The binder covered a face of β-sheet on a DUF3168 domain-containing protein from Hyphomicrobiales, a surface of aromatic side chains mixed with polar and charged ones and bordered by loops. It was a 73-residue minibinder that lay across this face mainly with its second helix. All structures and binding effects described here were computed rather than measured.

Target sequence: MSSATAFNTIEQYLKAQWTATPLVFENEPHDLPDQPAHWVFVEVFGDTFEQASIGADGRDANLWRETGQIYINVMTERDIGTGQARAYAEQLASLFRGLDIGTLTFGRSSIGAGEPGIGDGNYWRMTVTIDWERDQ

Starting binder: SKEEELIRPLEAAVEGLIRDLERILAEYERNLEEASSPRSRKSVFNRFKNDVRAAVGHFLNEVFVILRRAAKQ

Folding the sequences together gives this model.
Amino acid sequence: MSSATAFNTIEQYLKAQWTATPLVFENEPHDLPDQPAHWVFVEVFGDTFEQASIGADGRDANLWRETGQIYINVMTERDIGTGQARAYAEQLASLFRGLDIGTLTFGRSSIGAGEPGIGDGNYWRMTVTIDWERDQ
Amino acid sequence: SKEEELIRPLEAAVEGLIRDLERILAEYERNLEEASSPRSRKSVFNRFKNDVRAAVGHFLNEVFVILRRAAKQ
């Protein structure tokens, strides 16, 4: 689980920017409409928390760097191909491209291939993974 | 039947979790082979842990949706 600051920042930003589908974060009530055609499930995790160090400057001797990932799971209707999921995944990844929010920065993103063939379970799923970093 | 509407989706969700974990493990093994330092190996392992947590979280979310839908029937 990420720090509260990183999670809250990501949650507020994504809720403000993403209106194309229902959006659910972990540890929220699942108040989805009955059988939504498509929706997005988001998890935010911390990875490392380390003292960042640099050479002789000393300025960064007290800098602590938290890193982690956002996992954005795009669910679309089964049996309709993957085009809609890919479009949503690309749009979601692009929301974080080049973005800085306060001390929170976002780095590499990747879009998974999704499940092979017809979707697994009730939906076809593609996962966007976005690295984040926060200095504190 | 509701049992078929419940059991079949749950079986599919379990199969999805298994495939997710197999993919995550394969990616972990590949990334570990490419890691050249103790620091990079630790980073690879921490990413693997988060990948697993995310896969399990997604699975549990799917199960919740399936169960809630079935309960409304």
């Amino acid at each position: 689980m990420s720090s509260a600051t990183a999670f809250n920042t990501i949650e507020q930003y994504l809720k403000a920017q993403w209106t194309a589908t229902p959006l659910v974060f972990e540890n929220e009530p699942h108040d989805l409409p009955d059988q939504p055609a498509h929706w997005v499930f988001v998890e935010v995790f911390g990875d490392t928390f380390e003292q960042a160090s640099i050479g002789a400057d000393g300025r960064d001797a007290n800098l602590w760097r938290e890193t982690g990932q956002i996992y954005i799971n795009v669910m679309t209707e089964r049996d309709i191909g993957t085009g809609q999921a890919r479009a949503y995944a690309e749009q979601l990844a692009s929301l974080f491209r080049g973005l800085d929010i306060g001390t929170l920065t976002f780095g590499r993103s990747s879009i998974g291939a999704g499940e092979p063939g017809i979707g697994d379970g009730n939906y076809w799923r593609m996962t966007v993974t976005i690295d984040w970093e926060r200095d504190q | 039947s509701k049992e078929e509407e419940l059991i079949r989706p749950l079986e599919a969700a379990v199969e999805g979790l298994i495939r997710d974990l197999e993919r995550i493990l394969a990616e972990y093994e590949r990334n570990l082979e490419e890691a050249s330092s103790p620091r990079s190996r630790k980073s690879v392992f921490n990413r693997f842990k988060n990948d697993v947590r995310a896969a399990v979280g997604h699975f549990l979310n799917e199960v919740f949706v399936i169960l809630r839908r079935a309960a409304k029937q």

Each variant made a single edit to the incumbent, meaning the best design up to that point, and was compared with it.

## Variant 1: position 58

Per the model, H to F at position 58 probably boosted affinity for the target by a large margin. The histidine, on the binder's second helix, had rested against the target's N73, M75 and R125 and hydrogen bonded to R125. Phenylalanine gave up the hydrogen bond, kept those neighbours and also reached the target's F41. A fully nonpolar ring plausibly suited the aromatic and methionine side chains there better than an imidazole did.

Elsewhere, the binder's N46 settled against the target's D47, while its A12 lost the target's G121 and its N61 and V65 lost the target's W39. The F58 design became the incumbent.

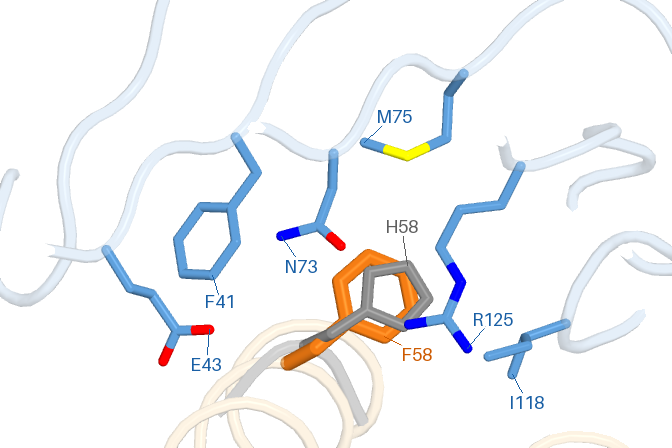
H to F at position 58, with the old side chain in gray, the new one in orange and target residues including F41, N73, M75 and R125 in blue. Here and below, any dashes link polar atoms that lie close in one sampled model; only those that persist from model to model count as bonds in the text.

## Variant 2: position 12

According to the prediction, the variant with A to L at position 12 bound about as well as the incumbent. This first-helix alanine only grazed the target's loop at I118 and G119, and leucine likewise just brushed G117, G119 and G121, which offer no side chains to nestle between. The binder's R19 gained a salt bridge to the target's E115 and a hydrogen bond to its P116 backbone, and the binder's R69 paired with the target's D120. None of this brought a net benefit, so A12 stayed.

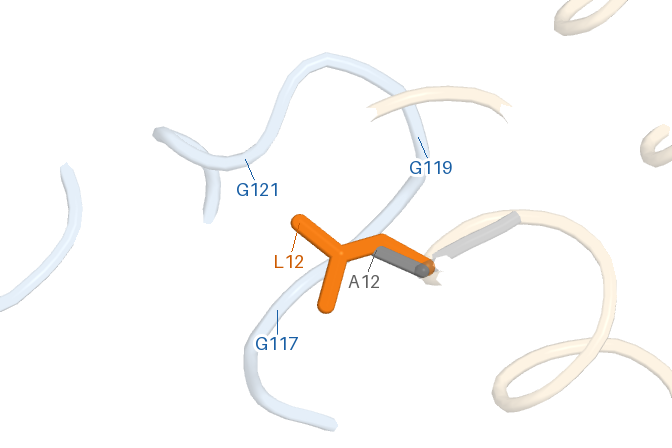
A to L at position 12, beside the target's G117, G119 and G121.

## Variant 3: position 58

In silico, affinity declined with F to W at position 58. Tryptophan kept the target's R125 and touched I118, but lost the phenylalanine's contacts with F41, N73 and M75. The binder's A54 also came away from the target's F45. The larger indole seemed unable to sit where the phenyl ring had, suggesting that shape mattered as well as hydrophobicity. F58 was retained.

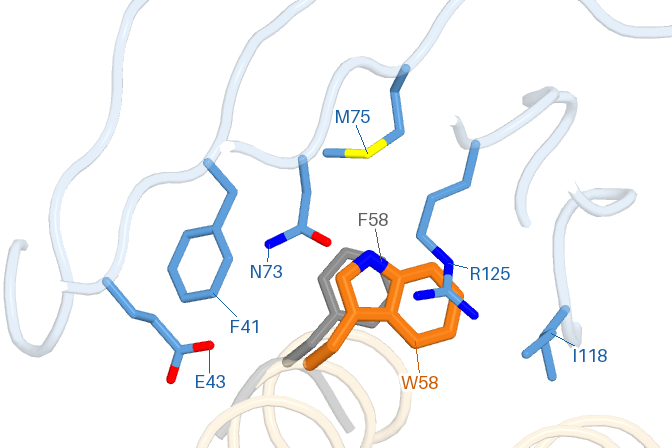
F to W at position 58, with the target's F41, N73, M75, I118 and R125.

## Variant 4: position 50

With N to R at position 50, predicted binding was far weaker than for the incumbent. This second-helix asparagine had lain against the target's F45 and Y71 while hydrogen bonding to Q69 and the backbone of G46. The variant could not be placed reliably on the target, so its contacts were unknown. A short amide can both donate and accept hydrogen bonds, and a long, charged arginine probably could not reproduce that arrangement.

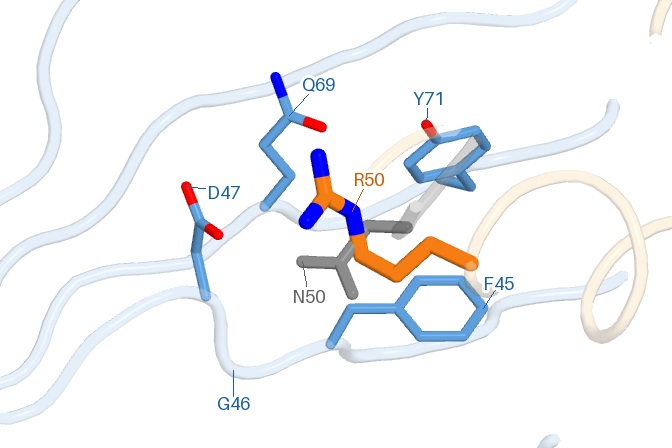
N to R at position 50, among the target's F45, G46, Q69 and Y71.

## Variant 5: position 50

Predicted affinity decreased sharply with N to I at position 50. Again, no trustworthy binding geometry emerged. Isoleucine is close to asparagine in size and might seem a good partner for the target's F45 and Y71, but its side chain cannot hydrogen bond to G46 or Q69. Nonpolar bulk was apparently no substitute for those polar links, and N50 stayed.

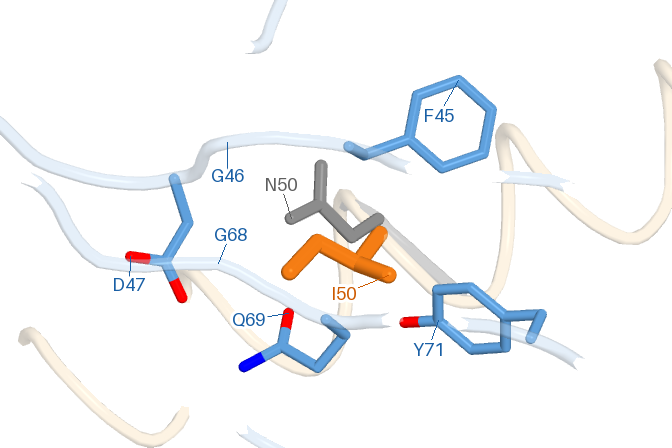
N to I at position 50, overlaid on the incumbent's pose near the target's F45, G46, Q69 and Y71.

## Variant 6: position 54

Per the model, A to E at position 54 probably lowered affinity a great deal. The alanine, a helical turn beyond the binder's N50, had tucked its methyl group against the target's F45 and Y71. The glutamate variant's placement was uncertain, but the likely difficulty was fitting a longer, charged side chain into a close aromatic contact, where it would have to shed its water.

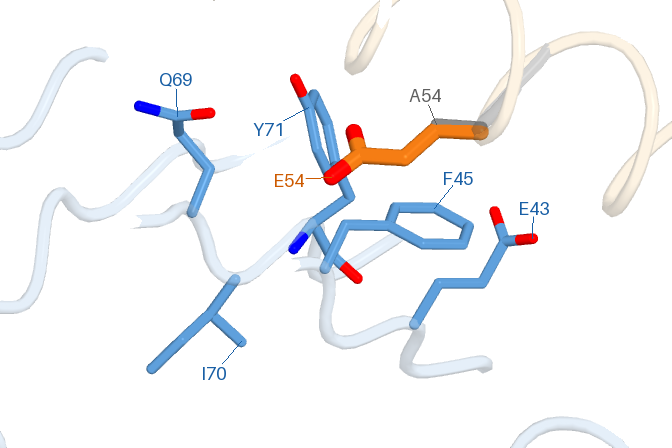
A to E at position 54, superimposed on the incumbent's pose with the target's E43, F45 and Y71.

## Variant 7: position 57

According to the prediction, the variant with G to L at position 57 bound worse than the incumbent. The second-helix glycine had made only glancing contact with the target's F41 and E43. Leucine reached the target's F45, and the backbone of the binder's F58 gained a hydrogen bond to the target's E43, but the binder's N50 lost its bond to the target's G46. The added bulk may have nudged the helix out of its preferred seat. G57 was kept.

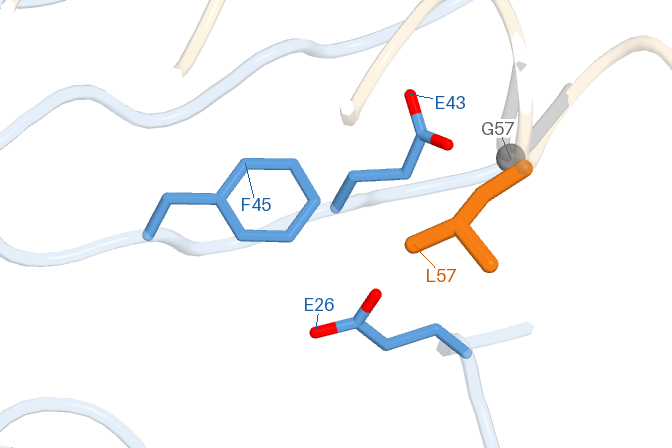
G to L at position 57, near the target's E26, E43 and F45.

## Variant 8: position 69

In silico, R to D at position 69 improved affinity over the incumbent. The arginine, near the end of the second helix, had leaned on the target's Q35, whereas aspartate made no lasting contact with the target. The contacts therefore did not explain the gain. One possibility was a better charge balance in a stretch of the binder that also held R68 and K72. D69 was carried forward with F58 in the new incumbent.

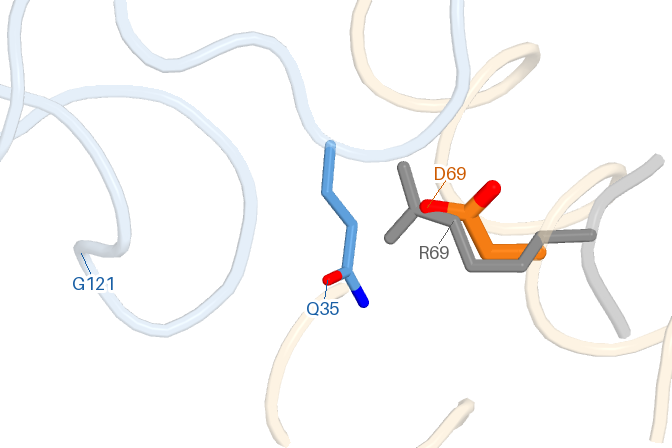
R to D at position 69, with the target's Q35 and G121.

## Variant 9: position 50

With N to S at position 50, modelled binding was much weaker than for the incumbent, and the complex had no dependable arrangement. Serine is small and polar, so crowding was an unlikely cause. Its hydroxyl probably could not span the target's G46 backbone and Q69 as the amide had, and it offered less surface to F45 and Y71. Polarity alone did not seem to be enough.

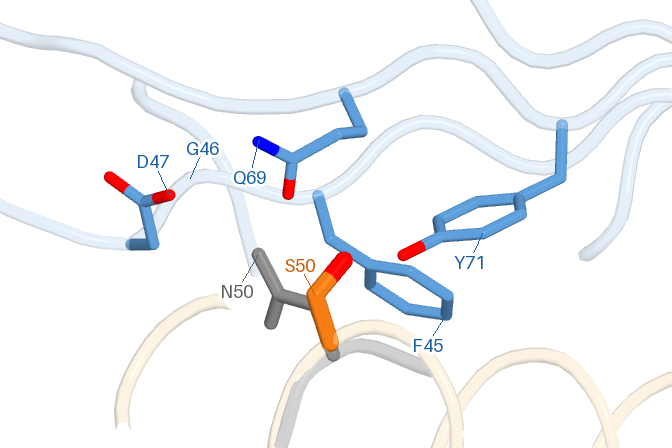
N to S at position 50, laid onto the incumbent's pose beside the target's F45, G46, Q69 and Y71.

## Variant 10: position 51

Computed affinity fell steeply with D to K at position 51. The second-helix aspartate had pressed against the target's Y71 and hydrogen bonded to it through both side chain and backbone. Lysine still touched the tyrosine but made neither bond. A carboxylate is a good acceptor for a tyrosine hydroxyl, and a lysine ammonium cannot play that role, which probably contributed to the loss.

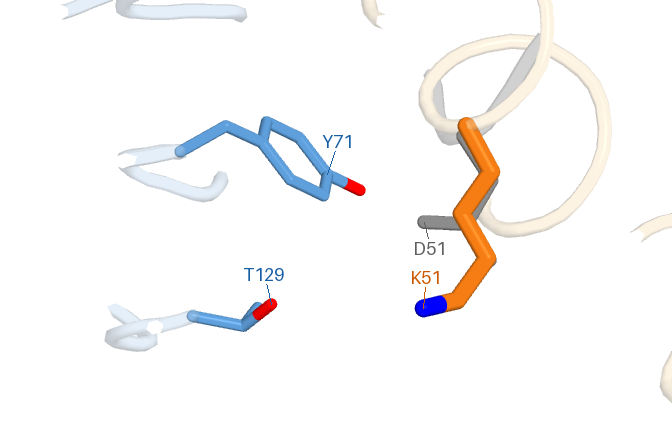
D to K at position 51, with the target's Y71 and T129.

## Variant 11: position 51

Per the model, D to T at position 51 probably cut affinity severely. Threonine preserved the side-chain and backbone hydrogen bonds to the target's Y71, but no longer fitted closely against that residue. The binder's R47 also ended up near the target's R108, a like charge. Hydrogen bonding alone thus appeared insufficient, and the aspartate's shape, negative charge or both may have mattered. D51 remained.

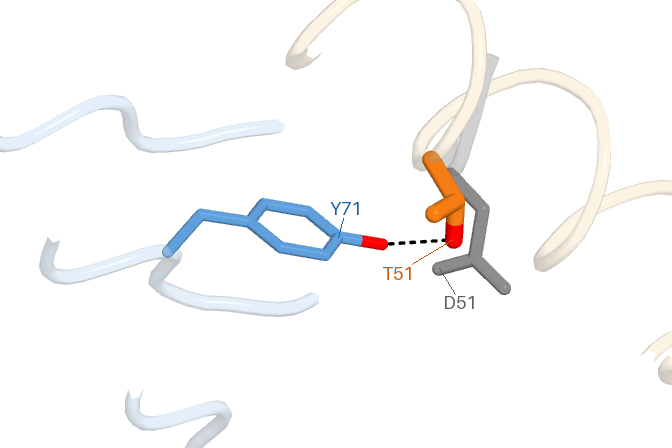
D to T at position 51, next to the target's Y71.

## Variant 12: position 57

According to the prediction, the variant with G to R at position 57 bound far worse than the incumbent. Glycine had skimmed the target's F41 and E43, and a salt bridge from arginine to that glutamate might have looked attractive, but no convincing complex was obtained. Taken with the leucine result, this suggested that the helix passed too close to the sheet here to accept a large side chain.

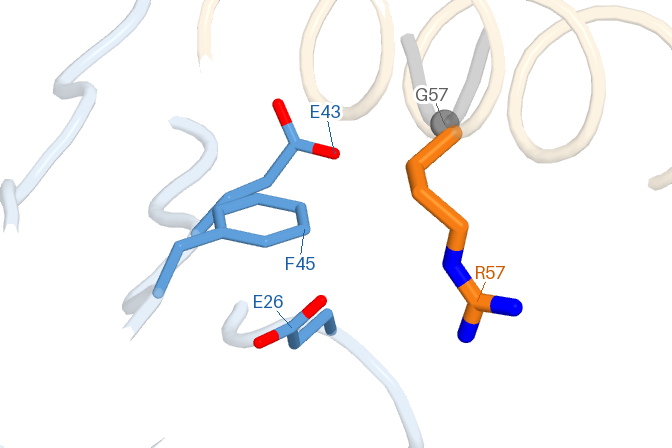
G to R at position 57, alongside the target's E26, E43 and F45.

## Variant 13: position 62

In silico, affinity with E to W at position 62 was on par with the incumbent. The second-helix glutamate had touched the target's I118. Tryptophan spread across the target's W39, I118, G119 and Y123 and hydrogen bonded to the I118 backbone. Further back along the helix, however, the binder's R47 lost its salt bridge to the target's D131, and its N50 lost the bond to the target's G46. The gains and losses may have cancelled, and E62 stayed.

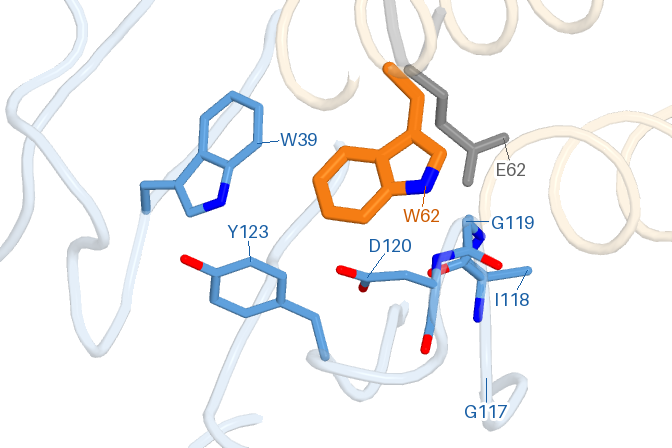
E to W at position 62, among the target's W39, I118, G119 and Y123.

## Variant 14: position 68

With R to G at position 68, binding was predicted to be weaker than for the incumbent. The arginine, late in the second helix, had hydrogen bonded to the backbone of the target's L32, and glycine had no persistent contact. Losing this tie to the loop was a likely cause, although glycine's tendency to loosen helices could also have contributed. R68 was kept.

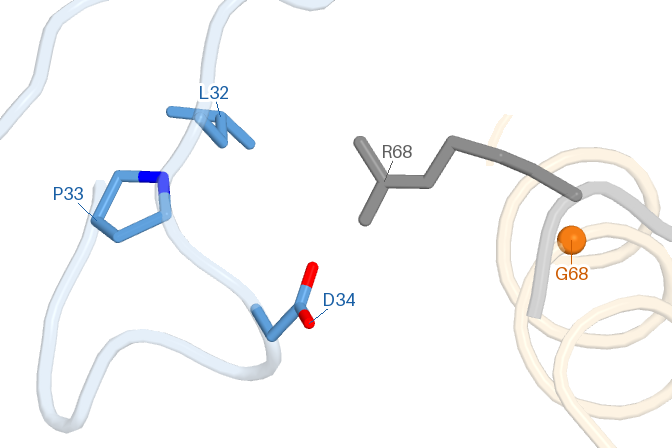
R to G at position 68, by the target's L32, P33 and D34.

## Variant 15: position 54

Expected affinity decreased greatly with A to W at position 54. Alanine had fitted against the target's F45 and Y71, while the tryptophan variant found no well-defined position on the target. An aromatic side chain had now fared as poorly as the charged glutamate, which pointed to lack of room as the shared problem.

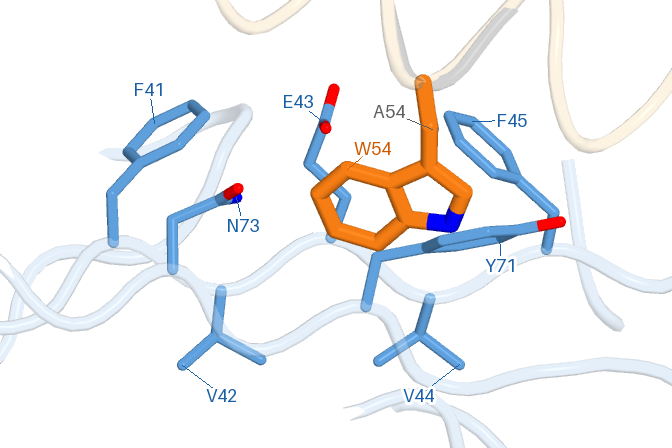
A to W at position 54, overlaid on the incumbent's pose with the target's F41, E43, F45, Y71 and N73.

## Variant 16: position 50

Per the model, N to W at position 50 probably lowered affinity drastically. The structure was too uncertain to show whether the indole could stack with the target's F45 or Y71, and so large a ring was unlikely to preserve the bonds to G46 and Q69. Together with arginine, isoleucine and serine, it suggested that the site needed asparagine's particular combination of size and hydrogen bonding.

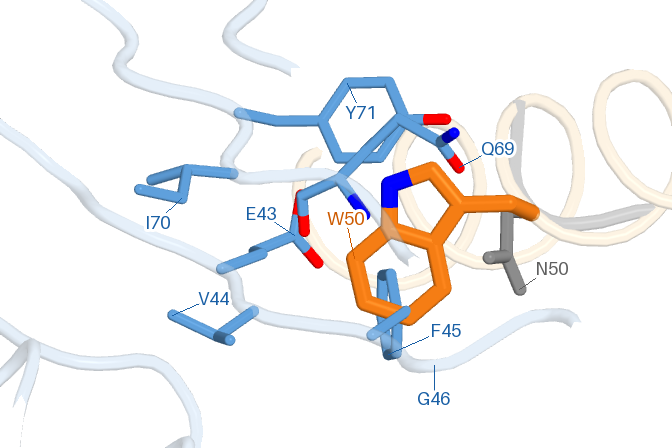
N to W at position 50, superimposed on the incumbent's pose near the target's F45, G46, Q69 and Y71.

## Variant 17: position 47

According to the prediction, the variant with R to M at position 47 bound much worse than the incumbent. This second-helix arginine had lain along the target's Q69 and formed a salt bridge with D131. Methionine offers a long, flexible chain without the charge, so the missing ion pair was a reasonable suspect, though there was no reliable structure to inspect. The tryptophan edit at position 62 had lost the same bridge at no net cost, so the bridge may not have been the whole explanation.

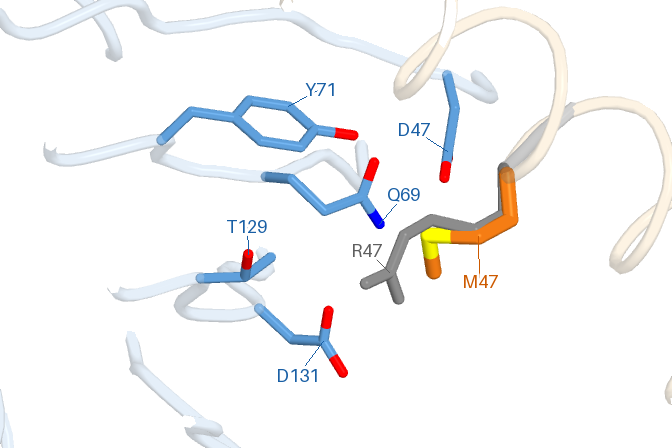
R to M at position 47, laid onto the incumbent's pose with the target's Q69, Y71 and D131.

## Variant 18: position 61

In silico, affinity improved over the incumbent with N to I at position 61. The second-helix asparagine had hydrogen bonded to the target's H30 and touched F41. Isoleucine traded that bond for nonpolar contact with the target's P29, W39 and F41, a cluster of rings that plausibly favored a branched hydrocarbon.

The binder's F64 and V65 also gained contact with the target's P29 and W39 respectively, and its E62 hydrogen bonded to the target's I118 backbone, although its F58 lost touch with the target's F41. I61 was carried forward.

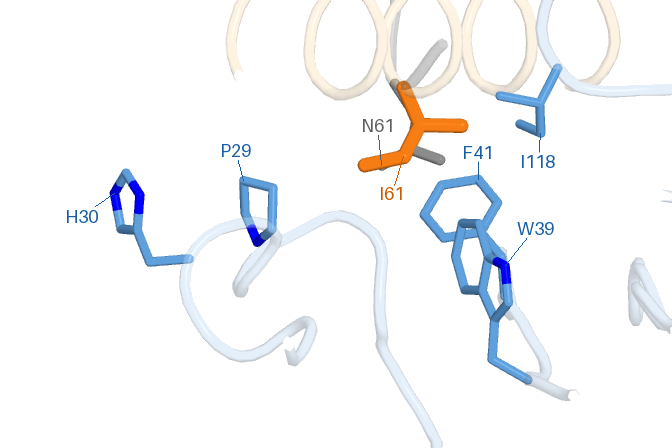
N to I at position 61, with the target's P29, H30, W39 and F41.

## What the predictions favored

The best design overall combined H to F at position 58, N to I at position 61 and R to D at position 69. It was predicted to bind far better than the start, and its interface was modelled with confidence.

Final binder: SKEEELIRPLEAAVEGLIRDLERILAEYERNLEEASSPRSRKSVFNRFKNDVRAAVGFFLIEVFVILRDAAKQ

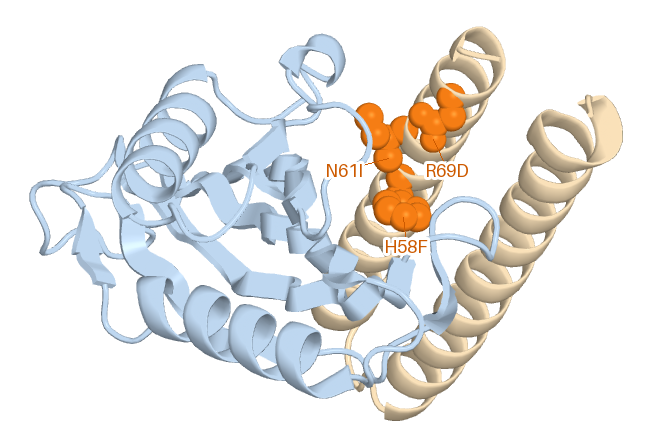
The whole final complex, with the target in pale blue, the binder in pale orange and the side chains that differ from the start as orange spheres.

The predictions favored a helix anchored by precisely matched polar side chains: arginine at binder position 47 for the target's Q69 and D131, asparagine at 50 for its G46 backbone and Q69, and aspartate at 51 for its Y71. Next came very small residues, alanine at 54 and glycine at 57, which apparently let the helix lie close to the sheet. Beyond them, the target preferred moderately sized hydrophobic groups, with phenylalanine at 58 against its N73, M75 and R125 and isoleucine at 61 against its P29, W39 and F41. Near the binder's end, arginine at 68 was favored for reaching the target's loop backbone, and aspartate outperformed arginine at 69 without a stable contact of its own.

The predictions argued against replacing the polar anchors, adding bulk or charge at binder positions 54 and 57, enlarging 58 to tryptophan or trimming 68 to glycine. The larger hydrophobic side chains tried at 12 and 62 brought no net benefit. Extra nonpolar contact improved predicted binding only in variants that also kept the polar anchors intact.